# Side-chain swaps in a minibinder against TonB

The binder covers a stretch of β-sheet and neighboring loops on TonB, an energy transducer, here from an unclassified Synechococcus. This surface mixes nonpolar leucine, valine and proline side chains with polar and charged ones.

Target sequence, possibly a single domain of the protein: MAANPQPDILARPIPGRNPPPPYPPQARRLGQQGQVLLRAKVNAQGQVQQVEIVSSSGFPALDRAAQEAVQRWEFSPALRNNAPIESWVVVPIQFTLN

Starting binder, 71 residues: MTERERAERELARLFREVERRARRLGDPGYVRAYAEAYREALASRGGAEPLRYIASLMRKALRDLRRRARQ

Structure prediction before any mutation:
Amino acid sequence: MAANPQPDILARPIPGRNPPPPYPPQARRLGQQGQVLLRAKVNAQGQVQQVEIVSSSGFPALDRAAQEAVQRWEFSPALRNNAPIESWVVVPIQFTLN
Amino acid sequence: MTERERAERELARLFREVERRARRLGDPGYVRAYAEAYREALASRGGAEPLRYIASLMRKALRDLRRRARQ
Repeated sequence: MAANPQPDILARPIPGRNPPPPYPPQARRLGQQGQVLLRAKVNAQGQVQQVEIVSSSGFPALDRAAQEAVQRWEFSPALRNNAPIESWVVVPIQFTLN
Repeated sequence: MTERERAERELARLFREVERRARRLGDPGYVRAYAEAYREALASRGGAEPLRYIASLMRKALRDLRRRARQ
């Protein structure tokens, strides 16, 4: 998609609606950590249409968990001239063992 | 200086740091994603708020990049 209108307000996850992905149990047992950097295509209704991995965590299980979780997230849509529009938004997902 | 101008300066500083660290780690997808987010935030017309949001994401990114560099 080459040309999206530039938004006045960016799309963003709705606070309190979007639990982080569950830590995959095997990844936790193996001590796998990292960040998955995703892009989500969010339609004018705030629904995720597509999720792309922009930067892998280095671990396929973490990448899959992040992608699957964000596919189900709810966003406030981007706005242009006070009207909702489709947009891509960066979504970083961190997996940390503390 | 306006709130937006202040936010633009901070975002530029954060992006330069993300870019520098991500390049050192050899992670060009990281740079491309945040460069795209940076350009979209600068192009927005919503005052400081879009810039502050992207800045918050870049601060999280820098914590991750610093941790990776220590390994």

All structures and binding effects here are computed rather than measured, so they may be mistaken.

At the start, the binder's helix 2 lies against target L37, V54 and V90, while helix 3 reaches target L10, R12, Q35 and P92. Each variant is compared with the incumbent, the best design so far, and its swaps carry forward only if it ranks higher.

## Y34D

What happens when aspartate replaces the binder's Y34, in helix 2?

Prediction: The variant ranks far lower. Tyrosine rests against target L37 and V90, whereas the aspartate variant has no reliable modelled placement. A short, charged side chain is probably a poor cover for these nonpolar strand residues.

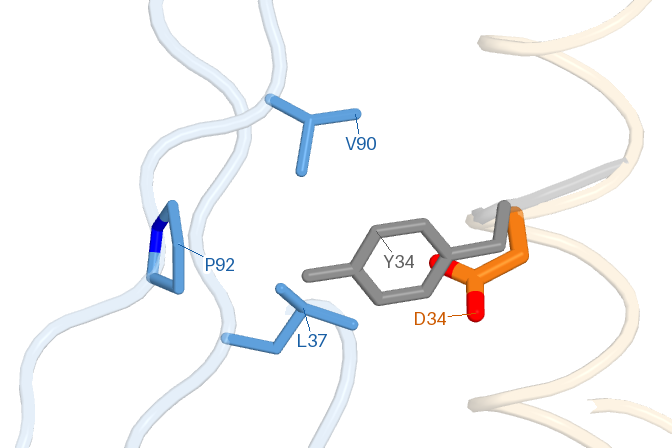
Y34D laid onto the earlier design's pose, with the old side chain gray, the new one orange, and target L37, V90 and P92 blue. Each close-up shows one of several predicted models, with close polar atoms joined by dashes; a bond that most other predictions lack is treated as absent in the text.

## S44E

How does glutamate fare in place of S44, in the binder's loop between helices 2 and 3?

Prediction: The effect is negative. Serine only grazes target P7 and D8, and with glutamate the binder's position becomes uncertain. A larger, acidic side chain may crowd this loop or repel D8.

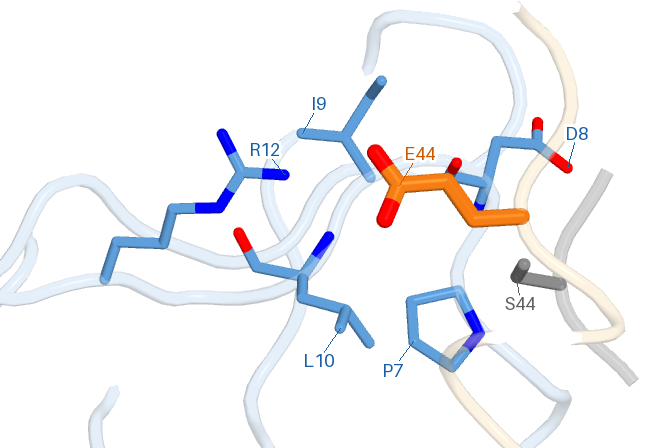
S44E beside target P7, D8, I9, L10 and R12.

## Y53L

What does leucine do in place of Y53, in the binder's helix 3?

Prediction: It puts the design far lower. The tyrosine lies against target R12, and no dependable pose emerges without it. Arginine often stacks on aromatic rings, so leucine may lack the flat face this spot needs.

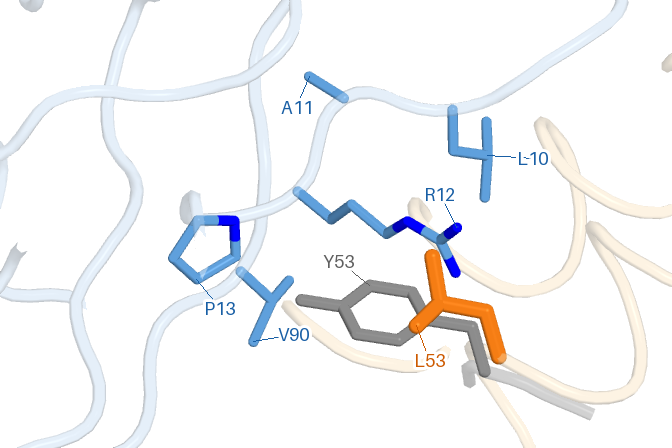
Y53L near target L10, R12, P13 and V90.

## P28E

What follows when P28, at the start of the binder's helix 2, becomes glutamate?

Prediction: The effect is large and positive, and this variant becomes the incumbent. Neither residue keeps a steady hold on the target, and binder A33 loses its packing against target L37, so the contacts do not explain the gain. Glutamate might help indirectly, since negative charge suits the amino end of a helix.

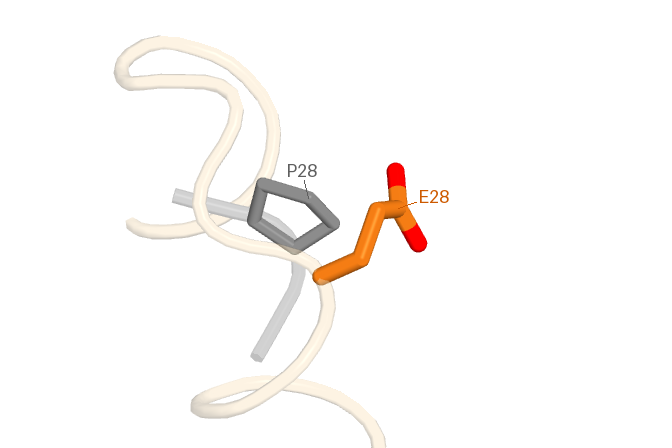
P28E, with no target residue close enough to be drawn.

## A33P and D64E

How does the binder respond to A33P in helix 2 together with D64E in helix 3?

Prediction: The pair ranks far lower. A33 brushes target L37, V54 and V90, while proline settles against V54. Either acid at position 64 meets target Q35, but the hydrogen bond from binder D27 to target S55 disappears. Proline may distort the helix, though this variant cannot separate the two swaps.

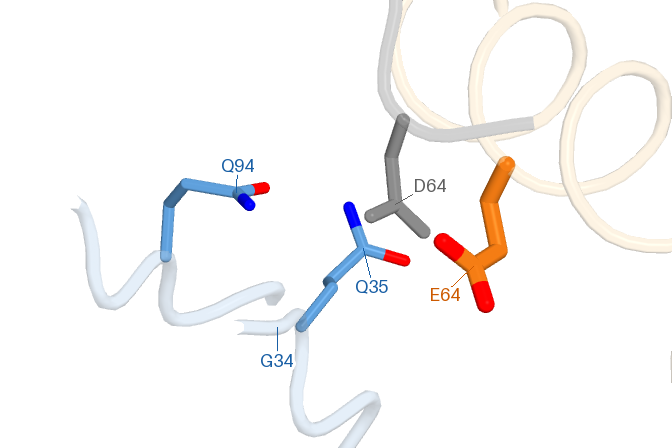
D64E with target G34, Q35 and Q94.

## Y30F

Does it matter if the binder's Y30, in helix 2, becomes phenylalanine?

Prediction: Yes, the effect is strongly negative. Tyrosine lies against target L37 and hydrogen bonds to target Q35. Phenylalanine touches both but has no hydroxyl for that bond, which suggests the polar tip matters here.

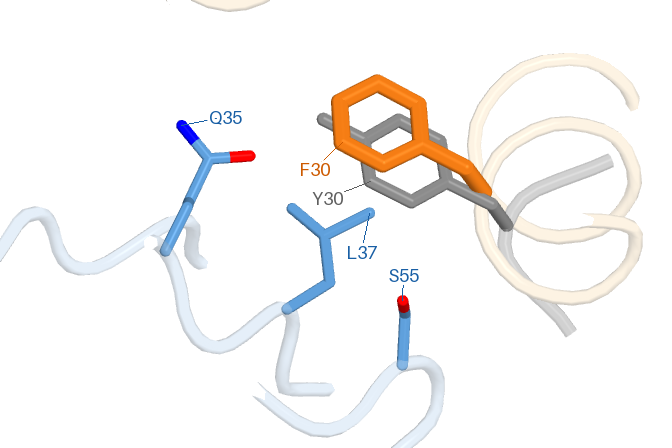
Y30F beside target Q35, L37 and S55.

## A43Q and E49Y

What comes of pairing A43Q, at the end of the binder's helix 2, with E49Y in helix 3?

Prediction: This variant falls far below the incumbent. Position 43 stays against target Q6. At position 49, a salt bridge to target R12 gives way to a hydrogen bond and packing, and binder R45 no longer sits near the like-charged target R80. Losing the salt bridge is a plausible cost, but neither swap is tested alone.

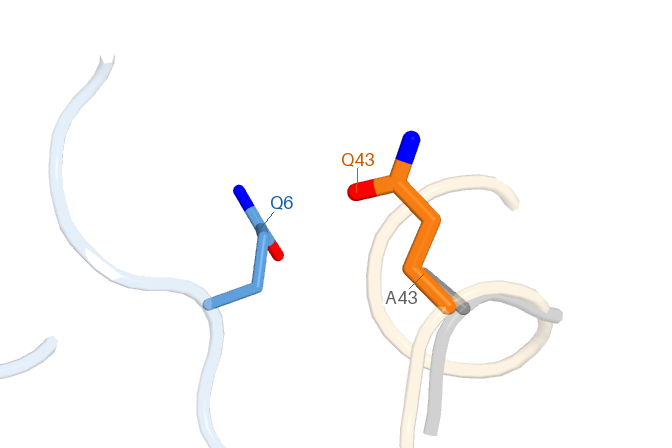
A43Q next to target Q6.

## A33P

What does A33P, in the binder's helix 2, do by itself?

Prediction: The design ranks far lower. Alanine's light contact with target L37, V54 and V90 gives way to an uncertain pose. Proline lacks the backbone hydrogen that helical bonding needs, so it likely disturbs helix 2. This swap could have been enough to sink the earlier pairing with D64E.

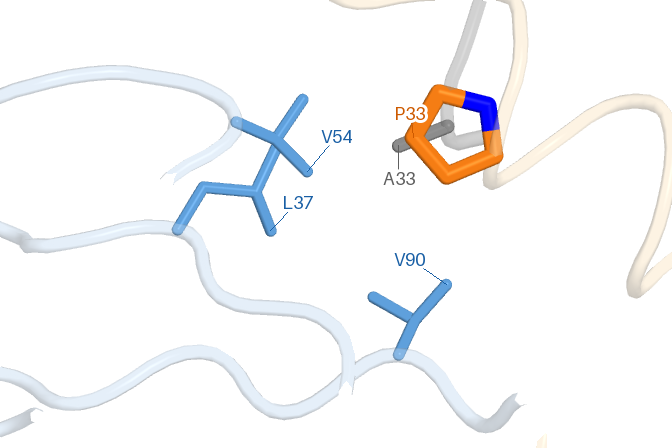
A33P with target L37, V54 and V90.

## R68Y

How does tyrosine do in place of R68, late in the binder's helix 3?

Prediction: Its effect is strongly negative. Arginine only skims target S55, yet the variant cannot be placed with confidence. So faint a contact does not account for the drop, which might reflect lost charge or a less stable helix.

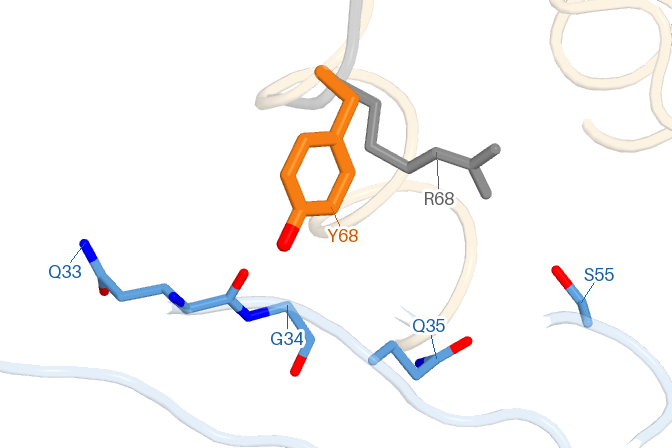
R68Y laid onto the earlier design's pose, near target Q33, G34, Q35 and S55.

## G29H

What if G29, early in the binder's helix 2, becomes histidine?

Prediction: The variant ranks much lower. A glancing contact with target V54 is traded for an equally light one with S55. The contacts say little about why, though the ring may fit poorly where glycine needs almost no room.

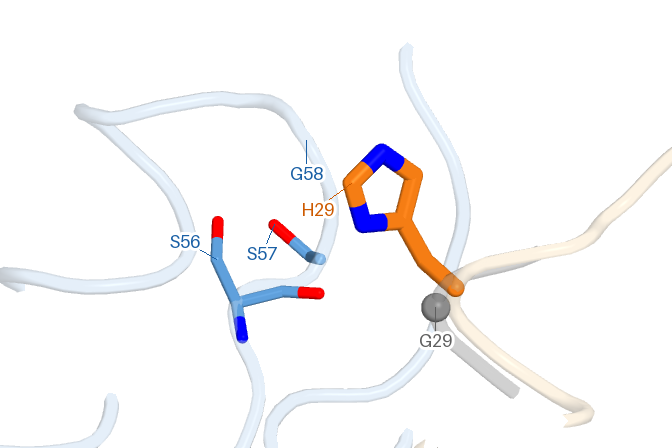
G29H with the old binder laid onto the new pose, beside target S56, S57 and G58.

## Y34V

How does valine compare with tyrosine at binder position 34, in helix 2?

Prediction: It ranks far lower. Packing against target L37 and V90 vanishes, and valine finds no lasting partner. Elsewhere, binder S44 gains contact with target L10 and binder R45 is no longer close to target R80, without rescuing the design. Valine is nonpolar but appears too short to reach the sheet.

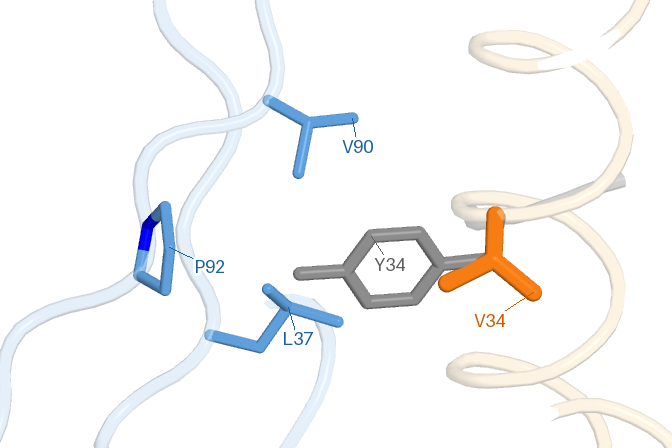
Y34V with target L37, V90 and P92.

## A33F

What happens with phenylalanine in place of the binder's A33, in helix 2?

Prediction: A large negative effect follows. Where alanine makes only slight contact, the ring presses against target L37, V54, V90 and P92. Binder Y30 and A37 also gain packing against target Q35 and V90, respectively. However, binder D27 loses its bond to S55, Y34 leaves V90, and D64 leaves Q35. The added bulk seems to win its contacts by displacing others.

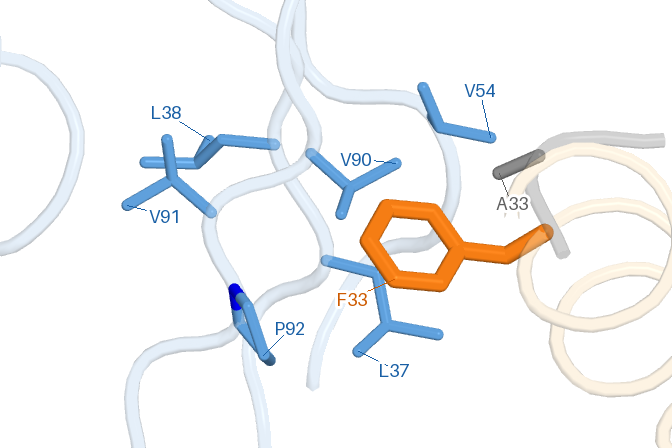
A33F among target L37, V54, V90 and P92.

## Y34L

Where does leucine at position 34, in helix 2, leave the binder?

Prediction: Far lower than the incumbent. Leucine only just reaches target L37 and V90, which tyrosine covers. Taken with aspartate and valine, this suggests that the site needs the reach and breadth of the aromatic side chain.

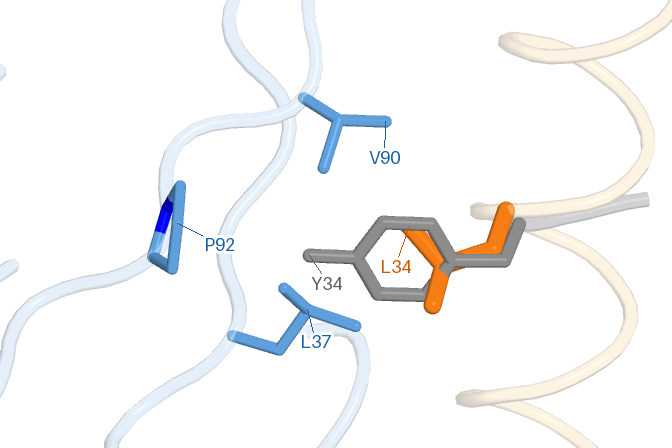
Y34L beside target L37, V90 and P92.

## Y30F and D64N

What is the result when the binder's Y30F, in helix 2, comes with D64N in helix 3?

Prediction: The effect is negative. F30 sits against target L37 and S55 but again lacks the hydrogen bond to target Q35, while position 64 keeps its contact with Q35. The drop is smaller than with Y30F alone, hinting that a neutral residue at 64 offsets part of the cost.

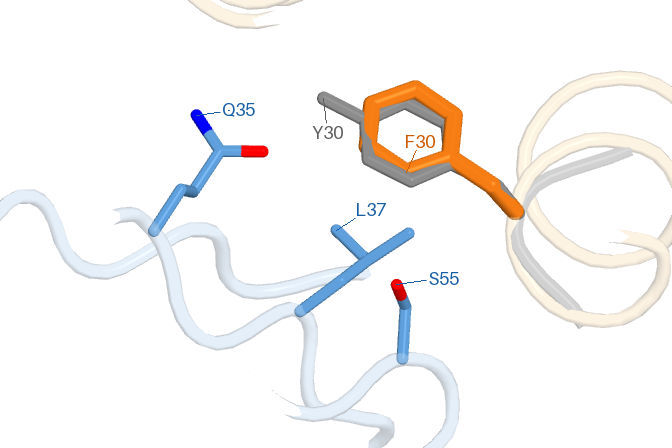
Y30F with target Q35, L37 and S55.

## K60M

What does methionine do in place of K60, in the binder's helix 3?

Prediction: The variant ranks higher, so K60M joins P28E in the incumbent. Lysine merely brushes target Q35, whereas methionine rests on target P92. A flexible, nonpolar chain probably suits the proline ring. Binder R45 also ends up away from target R80, though that occurs in lower-ranking variants too.

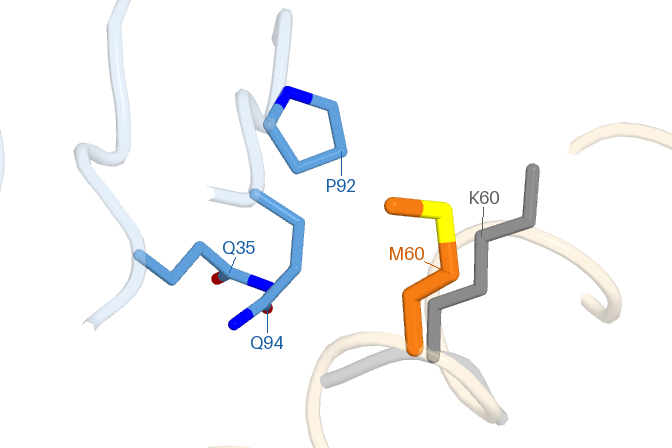
K60M near target Q35, P92 and Q94.

## E36Y and A61P

How does the binder fare with E36Y in helix 2 and A61P in helix 3?

Prediction: Their combined effect is strongly negative. Neither original residue has a steady target contact in the incumbent. Y36 hydrogen bonds to target R39 and lies against V54 and V90, while P61 grazes target Q35.

The pose also shifts. Binder A33 gains packing against target L37, and binder R45 forms a backbone hydrogen bond with target P7 but nears R80 again. Binder D27 loses its bond to S55, and Y30 comes away from L37 and S55. A proline kink or the new ring could be responsible.

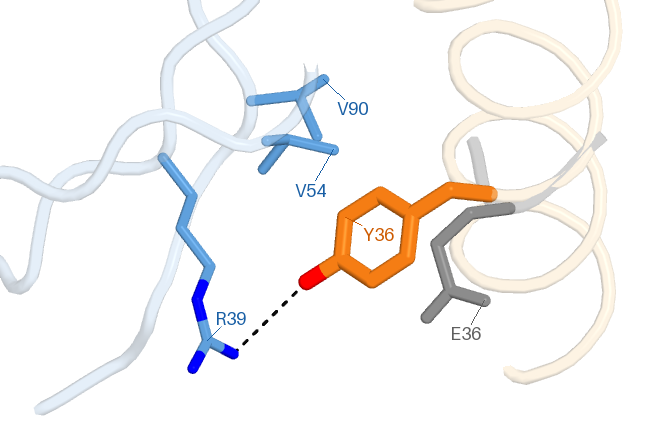
E36Y with the old binder laid onto the new pose, near target R39, V54 and V90.

## E40A and D64Y

What happens when the binder takes E40A in helix 2 and D64Y in helix 3?

Prediction: The effect is positive, and both swaps enter the incumbent. E40 lies against target P7, while the smaller alanine just skims L10. Tyrosine at 64 keeps the contact with target Q35 and extends it to G34. Glycine leaves the strand's backbone open, which may suit a flat ring. The pair also removes two negative charges, and neither swap can take the credit alone.

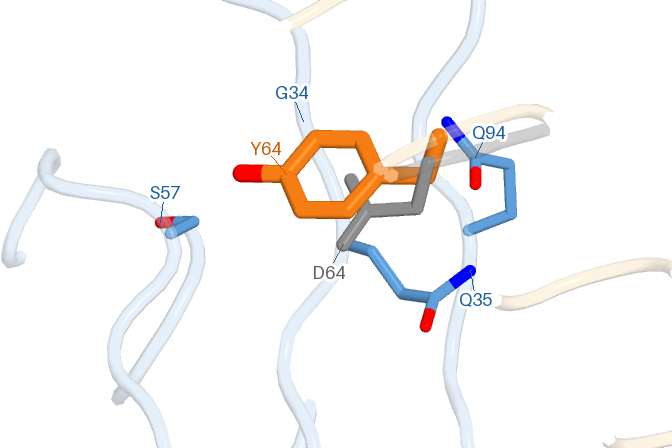
D64Y beside target G34, Q35, S57 and Q94.

## The design with P28E, E40A, K60M and D64Y

The best design overall carries these four swaps. It ranks far higher than the start, and its interface is predicted with confidence.

Final sequence: MTERERAERELARLFREVERRARRLGDEGYVRAYAEAYRAALASRGGAEPLRYIASLMRMALRYLRRRARQ

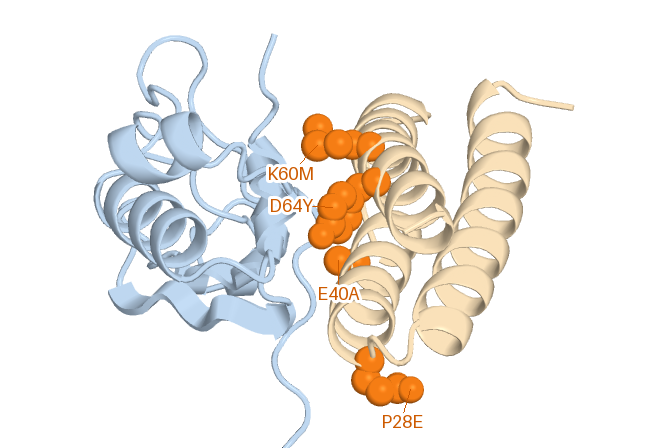
The whole final complex, with the target pale blue, the binder pale orange and the side chains that differ from the start as orange spheres.

## What does this target want from a binder?

The predictions favor keeping three binder tyrosines: Y34 over target L37 and V90, Y30 with its hydroxyl bonded to target Q35, and Y53 against target R12. They also favor nonpolar methionine at 60, which joins binder L57 on target P92. Glutamate at 28 brings a large predicted gain with no steady target contact, and alanine at 40 with tyrosine at 64 is favored as a pair.

In the final model, binder S44, P50 and I54 gather around target L10, and binder D27 hydrogen bonds to target S55. Binder E36, R45 and E49 form salt bridges with target R39, D8 and R12, respectively. Most of these positions are never swapped alone, so their individual worth is uncertain.

The predictions disfavor smaller side chains at 34 and 53, loss of the hydroxyl at 30, and proline or phenylalanine at 33. They also go against histidine at 29, glutamate at 44 and tyrosine at 68, even though the original residues hardly meet the target. Extra contacts alone do not ensure a higher rank: the favored variants leave the existing tyrosine contacts in place.